# Substitutions in a minibinder against a bacterial acetyltransferase

The target, a bacterial acetyltransferase or possibly one domain of it: MQFLSPITLKGQFATIEPLHPEHHDALIAAVSDGKLWKLWYTAVPKPENMRAEIERRLHLQQQGSMLPFVIRRNDTGALCGMTTYMNADSVHRRVEIGSTWYAASAQRTGINTECKLMMLTHAFEDMHCIAVEFRTHWMNQQSRAAIARLGAKQDGVLRNHMRMPDGSYRDTVVFSIIESEWPTVRRHLQFKLGR

The starting minibinder, 81 residues long: SFKPEEFNNDQMIELFYRLYKADKAGEENGGLTAYERQAFLTVLIDRLAEGELAATPEQREEMLAFLKKFGYSLEPDDWIQ

Predicted structure:
């Protein structure tokens, strides 16, 4: 069985489904919900770039490095975001959860917390990962705080990791949750969902 | 069209209690479609979070419990990477 095998993860508030080219119009509707380009360093795909982004993610899936998803909110059945397993390492059994965005109307819900619970459960308990990573721009203090509140610990900072389109250089902060910590993180996420 | 972002305080409270009573009675959405309910609850939680709804403490408690039941929270989770 491949390390990144397509799967649907069904929760109470959200369902995470494999990305498909047919999701294009629904993803344009989702990404147009609110003002998602508030930060100069984020890479939320704009509507005009959505087709190219879907193709990029599906190409990475074919190469075995990414398992891209769409996120469906269960109350309306509408798509409300995207997320991935990415930078997969089947030799050492490590994966990153990333390339994630949510429609604005989904951001005051338990959808992200439930998606993280489902994806971390699958990564640790079914894929037998030794660690799951989360990465963010070093200036993104909000994301750094949110990752830490999830229960991830900082592994380090990749200094001058990337050149940004505006010509600036990006440091990337790397966090992880490791296998031995997963039972505690699972209980924490379940508690946040009122379970 | 249904545009809850244009509702005044009285309209917000009135529609909330219509939904609240329907839920207590085991009835569907108080005459709203799923999309209309989602649009309304999104406006309701936003106004509660920003302190823009004039409600009694008892009304706020009922609203927050209802919203939590349907998967809403005051804390935004706008994690984008």
């Amino acid at each position: 069985m491949q390390f990144l095998s397509p799967i649907t993860l069904k929760g109470q508030f959200a369902t995470i489904e494999p990305l498909h080219p047919e999701h294009h119009d629904a993803l344009i509707a989702a990404v147009s919900d609110g003002k998602l380009w508030k930060l100069w360093y984020t890479a939320v795909p704009k509507p005009e770039n959505m087709r190219a982004e879907i193709e990029r993610r599906l190409h990475l899936q074919q190469q075995g490095s990414m398992l891209p998803f769409v996120i469906r909110r269960n109350d309306t059945g509408a798509l409300c975001g995207m997320t991935t397993y990415m930078n997969a390492d089947s030799v050492h059994r490590r994966v990153e959860i990333g390339s994630t965005w949510y429609a604005a109307s989904a951001q005051r819900t338990g959808i992200n917390t439930e998606c993280k619970l489902m994806m971390l459960t699958h990564a640790f308990e079914d894929m037998h990962c030794i660690a799951v990573e989360f990465r963010t721009h070093w200036m993104n203090q909000q994301s750094r705080a949110a990752i830490a509140r999830l229960g991830a610990k900082q592994d380090g900072v990749l200094r001058n990791h990337m050149r940004m389109p505006d010509g600036s250089y990006r440091d990337t902060v790397v966090f992880s949750i490791i296998e031995s910590e997963w039972p505690t993180v699972r209980r924490h996420l379940q508690f946040k969902l009122g379970r | 069209s249904f545009k809850p972002e244009e509702f005044n305080n009285d309209q917000m409270i009135e529609l909330f209690y219509r939904l609240y009573k329907a839920d207590k009675a085991g009835e569907e959405n108080g005459g709203l479609t799923a999309y209309e309910r989602q649009a309304f609850l999104t406006v309701l939680i936003d106004r509660l979070a920003e302190g823009e709804l004039a409600a009694t403490p008892e009304q706020r408690e009922e609203m927050l419990a209802f919203l939590k039941k349907f998967g809403y929270s005051l804390e935004p989770d706008d994690w984008i990477q």

At the outset, the binder's second helix lies against target Arg73, Thr76, Ser105 and Arg108. Its tail, a loop from Gly71 to Gln81, pairs with the backbone of target Gln107, Arg108 and Gly110, then reaches target Phe134, on a strand, and Ile147, on a helix.

All structures and binding outcomes here come from computed models, not measurements. Each design is made from, and compared with, the reference: the best design so far, initially the starting minibinder.

## Design 1

Is it true that p.Ala49Leu + p.Phe70Tyr would leave modelled binding unaffected?

No, predicted binding drops sharply. In the reference, binder Ala49 on helix 2 grazes target Arg108, and binder Phe70 on helix 3 grazes target Phe13. Both replacements add bulk, which may be hard to accommodate, but the design has no reliable pose in which to check this.

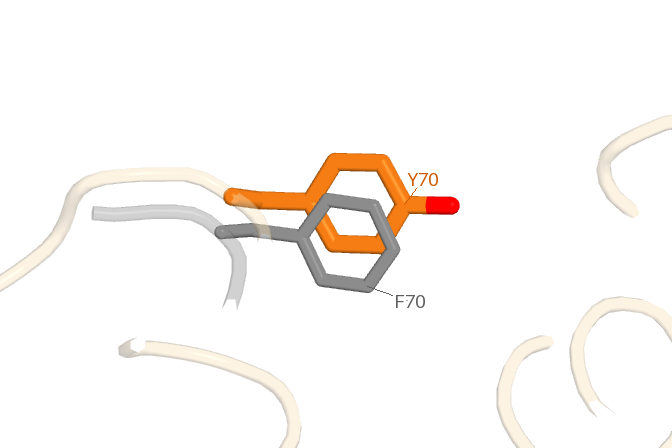
The p.Phe70Tyr site, with the old side chain gray and the new one orange; target residues, blue in close-ups, are too distant to appear here. Here and below, any dashes link polar atoms that lie close in one sampled model; the discussion ignores those that don't recur across predictions.

## Design 2

Would one anticipate weaker predicted binding with p.Asp77Met + p.Trp79Gln?

No, much better binding is predicted, and this design becomes the reference. Binder Met77 keeps the backbone pairing with target Gln107 and trades aspartate's hydrogen bond to target Asn112 for broader packing across Tyr102, Gln107 and Asn112. Binder Gln79 gives up tryptophan's packing, including that against target Phe134, Ile147 and Leu150, and hydrogen-bonds to Gln107. Binder Ala49 and Ile80 gain packing against target Arg108 and Ala146, respectively. A flexible, nonpolar methionine and a smaller, polar glutamine may seat the tail better, though their contributions cannot be separated.

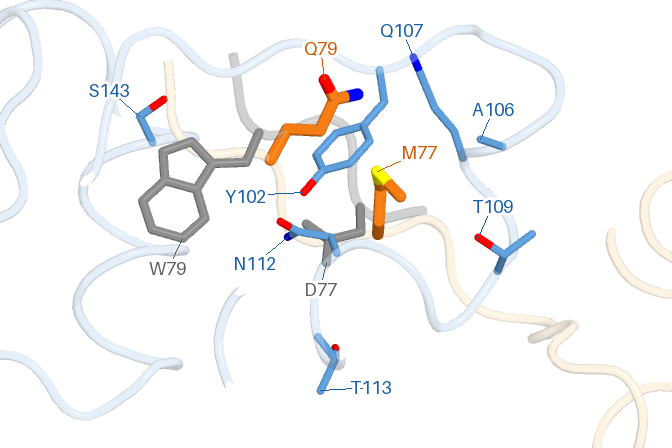
The p.Asp77Met + p.Trp79Gln sites, with target Tyr102, Gln107 and Asn112.

## Design 3

Any computed binding penalty from p.Ala54Pro + p.Leu74Glu?

Yes, a penalty is predicted. Binder position 54 has no lasting target contact before or after, and position 74 keeps its backbone hydrogen bond to target Arg108. The contacts do not explain the loss, although proline might constrain the binder's loop unfavorably.

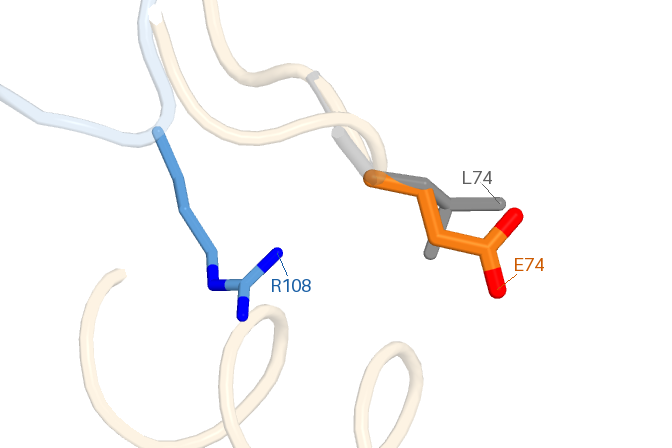
The p.Leu74Glu site beside target Arg108.

## Design 4

Is it true that p.Tyr35Lys + p.Met77Asp would make no difference to predicted binding?

No, modelled binding falls steeply. Binder Tyr35 rests against target Thr76, which lysine hardly reaches. Binder Asp77 hydrogen-bonds to target Asn112 and Thr113 but lacks methionine's packing against Tyr102 and Gln107. Binder Ala49, Gln79 and Ile80 also lose interactions with target Arg108, Gln107 and Phe134, respectively. The new hydrogen bonds apparently cannot repay these losses.

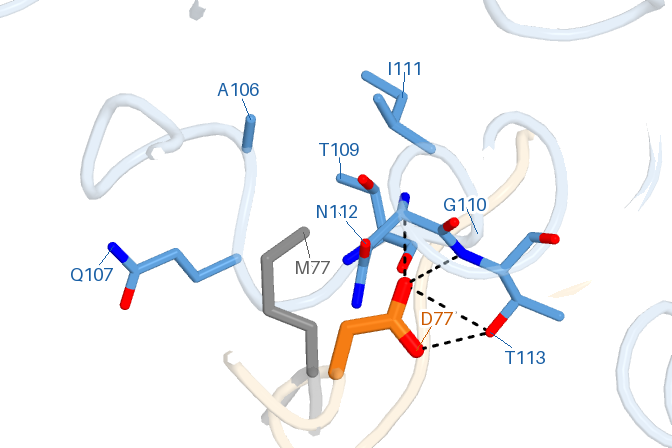
The p.Met77Asp site, with target Gln107, Asn112 and Thr113.

## Design 5

Is the p.Asp46Glu + p.Leu74Glu design expected to bind less well than the reference?

No, better binding is expected, and both substitutions join Met77 and Gln79 in the new reference. Binder Asp46 forms a salt bridge with target Arg108, whereas the longer Glu46 only brushes it, and binder Ala49 loses its packing there. Binder Glu74 retains the backbone hydrogen bond to that arginine.

These contacts do not account for the gain. Extra negative charge near the arginine could help, but Glu74 also appears in design 3, which fares worse, so neither substitution earns the credit alone.

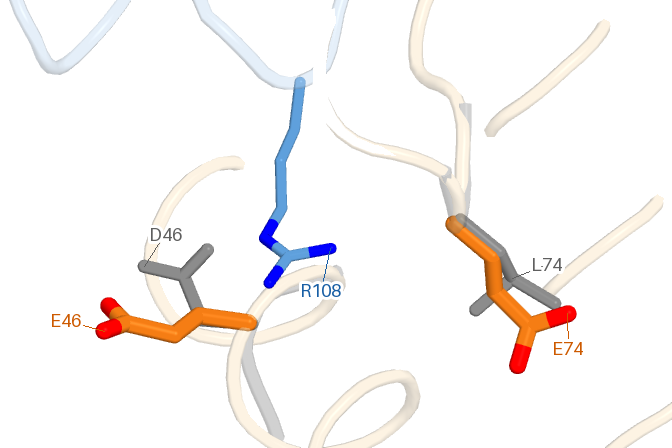
The p.Asp46Glu + p.Leu74Glu sites around target Arg108.

## Design 6

Does p.Ala55Pro + p.Met77Asp carry any predicted binding penalty?

Yes, a large one is computed. Binder position 55 has no persistent target contact either way. Binder Asp77 keeps the backbone pairing with target Gln107 and adds a hydrogen bond to Asn112, but both it and binder Gln79 lack the former packing against target Tyr102. Alongside design 4, this suggests that covering that aromatic ring matters, though the proline may also contribute.

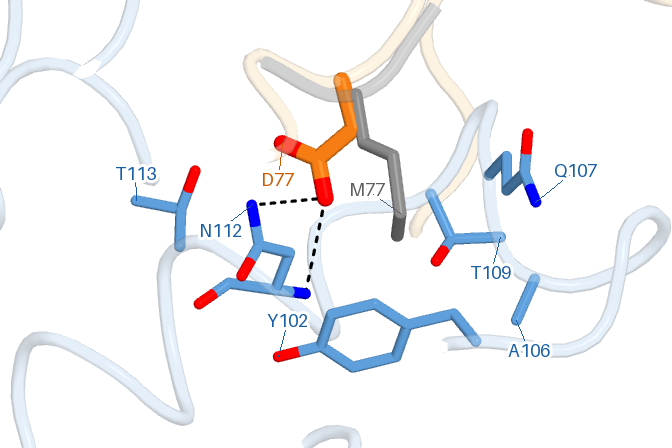
The p.Met77Asp site, with target Tyr102, Gln107 and Asn112.

## Design 7

Is it true that modelled binding would be unchanged by p.Glu50Tyr + p.Met77His?

No, it is predicted to be far weaker. Tyrosine cannot reproduce the salt bridge from binder Glu50 to target Arg108, and histidine's polar ring may fit target Tyr102, Gln107 and Asn112 less well than methionine does. Both explanations are tentative, since no dependable pose emerges.

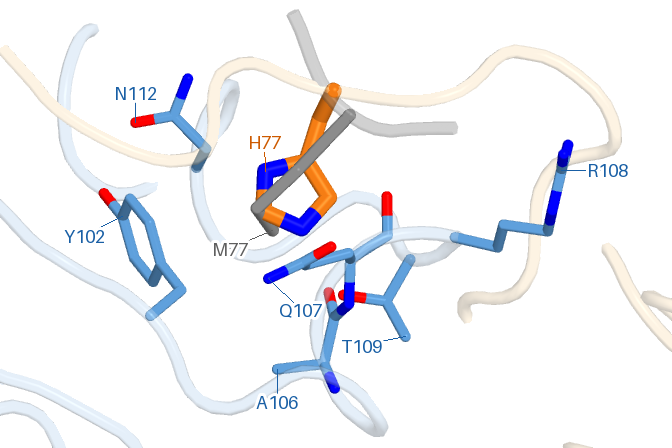
The p.Met77His site among target Tyr102, Gln107 and Asn112.

## Design 8

Would one anticipate poorer computed binding from p.Tyr35Phe + p.Gly71Asp?

Yes, much poorer binding is predicted, and the binder's placement becomes uncertain. In the reference, binder Tyr35 leans on target Thr76, and binder Gly71 pairs backbone to backbone with target Gly110. Phenylalanine removes only a hydroxyl, whereas aspartate adds a charged side chain where the chains meet closely. Crowding there is plausible but unproven.

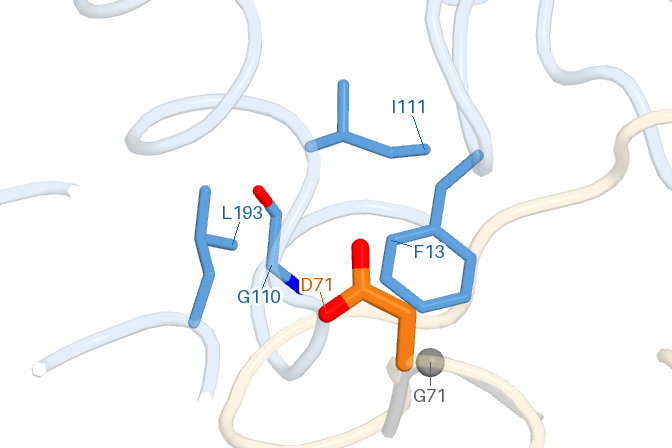
The p.Gly71Asp site overlaid on the reference pose, with target Phe13, Gly110 and Ile111.

## Design 9

Any cost to modelled binding from p.Ala34Asn + p.Asp78Gln?

Yes, a heavy predicted cost, with no trustworthy pose. Binder Ala34 only skims target Asp75 and Thr76 in the reference. Binder Asp78 does more: its backbone hydrogen-bonds to target Asn112, and it packs against Ala146 and forms a salt bridge with Arg149. Neutral glutamine cannot supply that charge pairing, a possible cause of the loss.

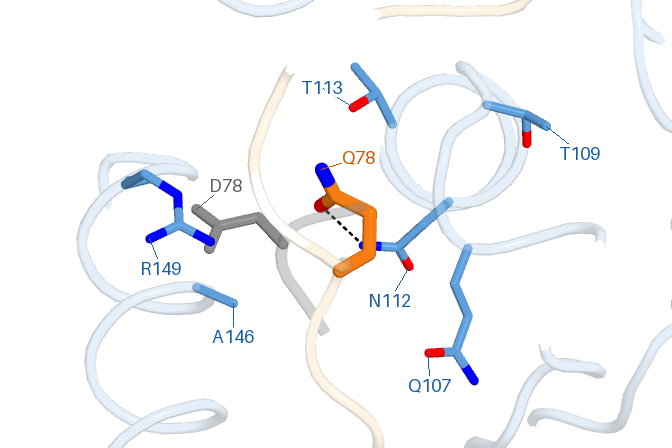
The p.Asp78Gln site, with target Asn112, Ala146 and Arg149.

## Design 10

Is it true that p.Glu74Ile + p.Met77Tyr would leave predicted binding as it is?

No, computed binding drops greatly. Binder Ile74 loses the backbone hydrogen bond to target Arg108. Binder Tyr77 still lies against target Tyr102 and Gln107, but without the backbone pairing or the Asn112 packing. Binder Gln79 loses its hold on target Tyr102 and Gln107, while binder Asp78 gains a salt bridge to target Lys192. The branched and aromatic replacements may push the tail out of register.

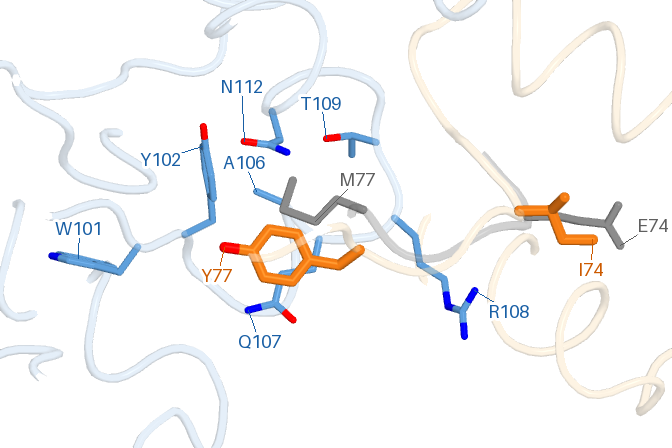
The p.Glu74Ile + p.Met77Tyr sites, with target Tyr102, Gln107 and Arg108.

## Design 11

Would p.Gln79Pro + p.Gln81Asn be expected to weaken binding?

Yes, far weaker binding is predicted. Binder Pro79 meets target Gln142 instead of packing against Tyr102 and hydrogen-bonding to Gln107. Binder Asn81 makes only glancing contacts where Gln81 has backbone hydrogen bonds to target Thr136, Asn140 and Ser143. Binder Asp78 and Ile80 also lose interactions with target Asn112 and Phe134, respectively. Proline's restricted backbone may redirect the whole tip.

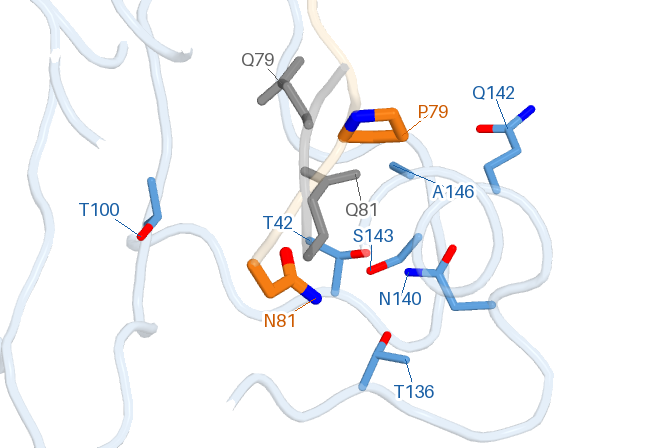
The p.Gln79Pro + p.Gln81Asn sites, with target Thr136, Asn140, Gln142 and Ser143.

## Design 12

Any predicted binding penalty from p.Asp78Ala + p.Gln79Asp?

Yes, the modelled penalty is severe. Binder Ala78 loses the interactions with target Asn112, Ala146 and Arg149 and merely grazes Gln142. Binder Asp79 leaves target Tyr102 and Gln107 for a faint contact with Ser143. Binder Ile80 and Gln81 lose contacts too. Moving the negative charge one position along apparently does not replace it.

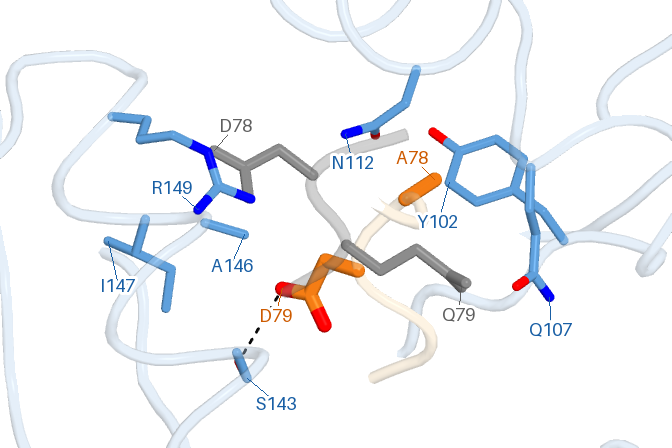
The p.Asp78Ala + p.Gln79Asp sites, with target Tyr102, Gln107, Ala146 and Arg149.

## Design 13

Is it true that p.Phe70Val + p.Asp78Asn would have no effect on computed binding?

No, predicted binding falls a long way, and the pose is unresolved. Asparagine nearly matches binder Asp78 in shape but lacks its charge, again suggesting a role for the salt bridge to target Arg149. However, valine is poorly suited to helices and could disturb binder helix 3, even though Phe70 scarcely meets target Phe13.

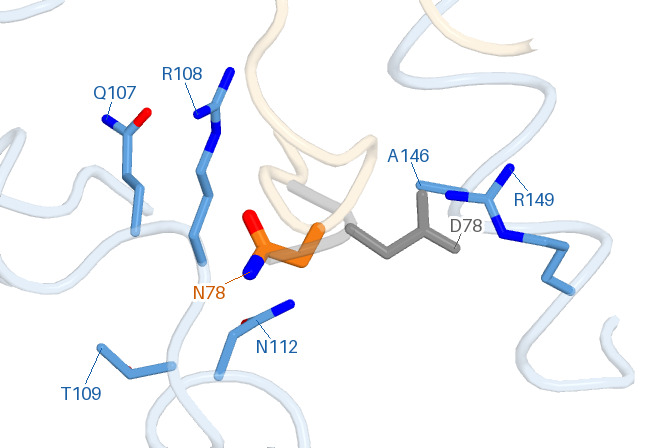
The p.Asp78Asn site, with target Asn112, Ala146 and Arg149.

## Design 14

Would the p.Ala34Val + p.Asp78Leu design be expected to bind less well than the reference?

Yes, much weaker binding is predicted, with no convincing placement. Leucine at binder position 78 could in principle rest against target Ala146, but offers no charge to Arg149. Valine at binder position 34 adds branching within helix 2, near target Asp75 and Thr76, and may share the blame.

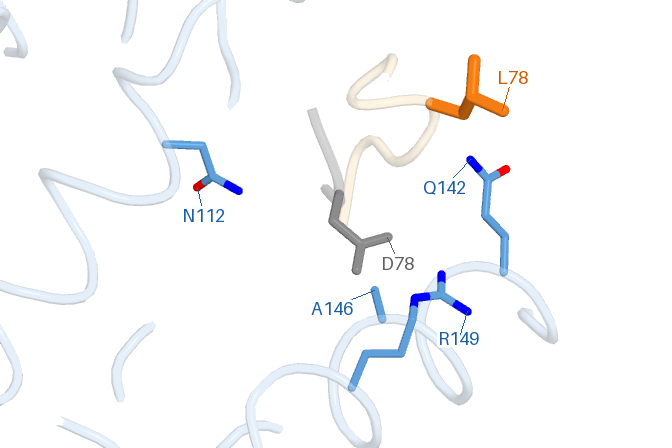
The p.Asp78Leu site overlaid on the reference pose, with target Asn112, Ala146 and Arg149.

## Design 15

Is there any modelled binding cost to p.Glu46Lys + p.Ser73Asn?

Yes, a large cost is predicted. Binder Lys46, like glutamate, only brushes target Arg108, but now brings a like charge that may repel it. Binder Asn73 keeps the backbone pairing with that arginine and adds a hydrogen bond to the backbone of target Thr109. Despite this local gain, binder Gln79 loses its packing against target Tyr102, and binder Gln81 its bonds to target Thr136 and Ser143.

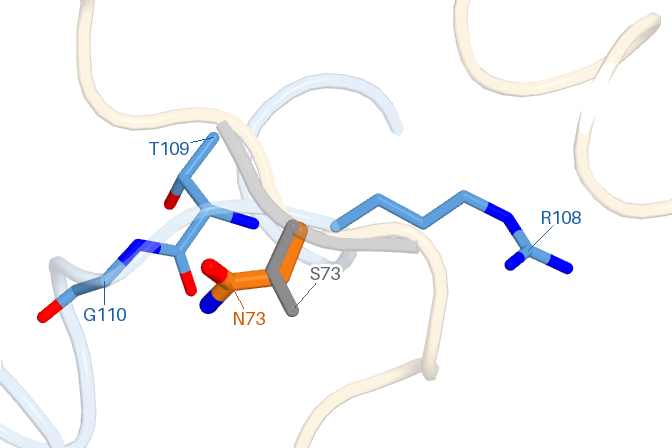
The p.Ser73Asn site, with target Arg108, Thr109 and Gly110.

## Design 16

Is it true that p.Glu46Gln + p.Phe70Met would leave predicted binding unaltered?

No, modelled binding drops sharply. Binder positions 46 and 70 keep their faint contacts with target Arg108 and Phe13, respectively. The losses lie elsewhere: binder Glu50's salt bridge to target Arg108, Gln79's packing against target Tyr102, and Gln81's bond to target Thr136. The effect seems indirect, perhaps through a shift in the binder's helices.

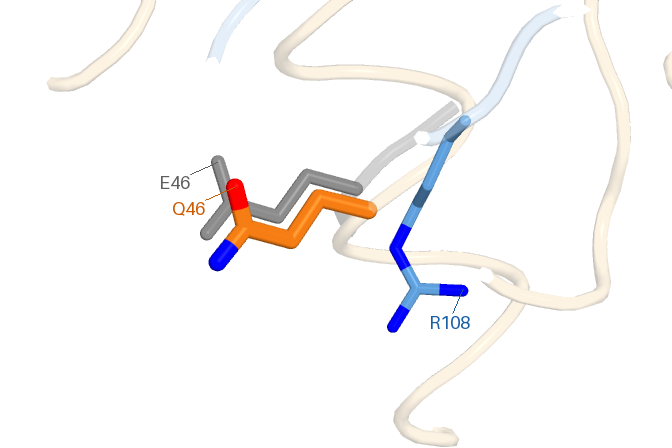
The p.Glu46Gln site beside target Arg108.

## Design 17

Would one anticipate weaker predicted binding with p.Glu75Trp + p.Asp78Gln?

Yes, it is expected to be far weaker, and the binder cannot be placed reliably. Binder Glu75 only skims target Gln107 and Arg108, while binder Asp78 pairs with target Arg149. Removing both acids may reduce attraction to these arginines, and tryptophan's bulk could add to the difficulty.

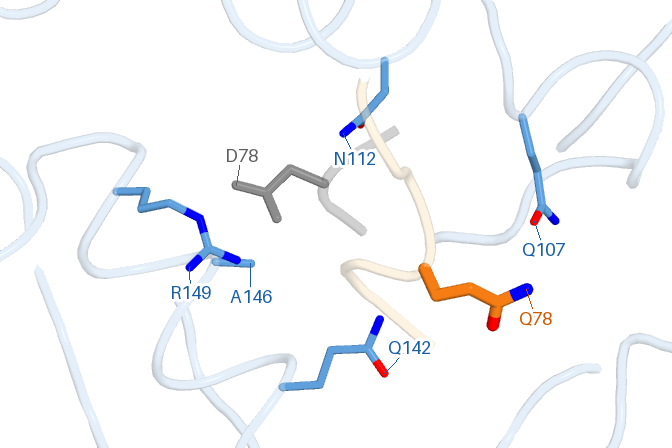
The p.Asp78Gln site overlaid on the reference pose, with target Asn112, Ala146 and Arg149.

## Design 18

Any predicted binding penalty from p.Ala49His + p.Tyr72Gln?

Yes, a large computed penalty, with no settled pose. In the reference, binder Tyr72 hydrogen-bonds to target Arg73 and lies against target Thr109. Glutamine can form hydrogen bonds but lacks the ring's reach and surface. Histidine at binder position 49 might also crowd target Arg108, which alanine just reaches.

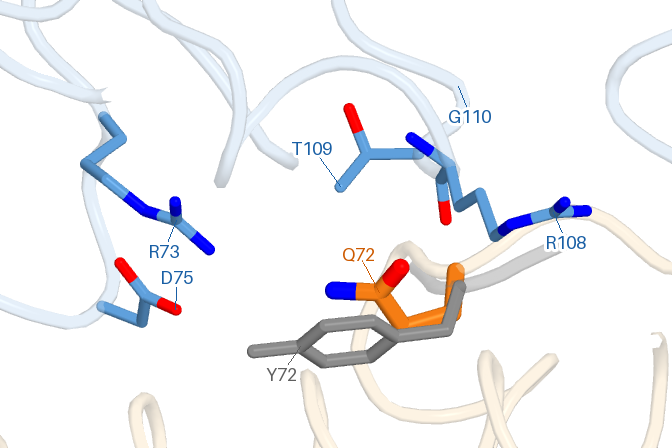
The p.Tyr72Gln site overlaid on the reference pose, with target Arg73, Arg108 and Thr109.

## What the target wants

The best design overall is design 5, predicted to bind far better than the start, with a confidently modelled interface. It carries p.Asp46Glu + p.Leu74Glu + p.Asp77Met + p.Trp79Gln.

Its sequence: SFKPEEFNNDQMIELFYRLYKADKAGEENGGLTAYERQAFLTVLIERLAEGELAATPEQREEMLAFLKKFGYSEEPMDQIQ

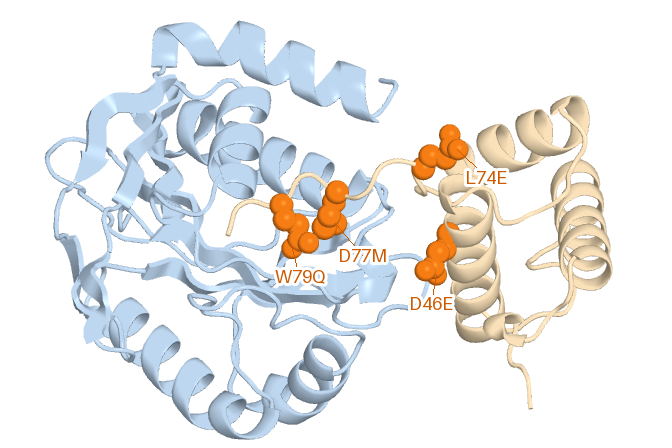
The whole final complex, with the target pale blue, the binder pale orange and the side chains that differ from the start as orange spheres.

The predictions favor an extended tail held by backbone hydrogen bonds: binder Gly71, Ser73, Glu74 and Met77 along target Gln107 to Gly110, and binder Gln81 at target Thr136, Asn140 and Ser143. Within that tail, they favor flexible, nonpolar Met77 and neutral, polar Gln79 against target Tyr102 and Gln107, acidic Asp78 facing target Arg149, and hydrophobic Ile80 against target Phe134, Ala146 and Ile147. Aromatic binder Tyr72 spans target Arg73 and Thr109.

On binder helix 2, Tyr35, Gln38, Thr42 and Ile45 supply packing, and Glu50 forms the salt bridge to target Arg108. The favored design also keeps acids near that arginine at binder positions 46 and 74.

Because substitutions come in pairs, preferences at single positions remain inferences. With that limit, the predictions argue against removing the charge at binder position 78, placing aspartate or a ring at 77, or placing proline or aspartate at 79. They also discourage replacing Gly71 or Tyr72 and stripping acids from around target Arg108. Even binder Ala34, Ala49 and Phe70, which hardly meet the target, seem best retained, since every design that changes them is predicted to bind far worse.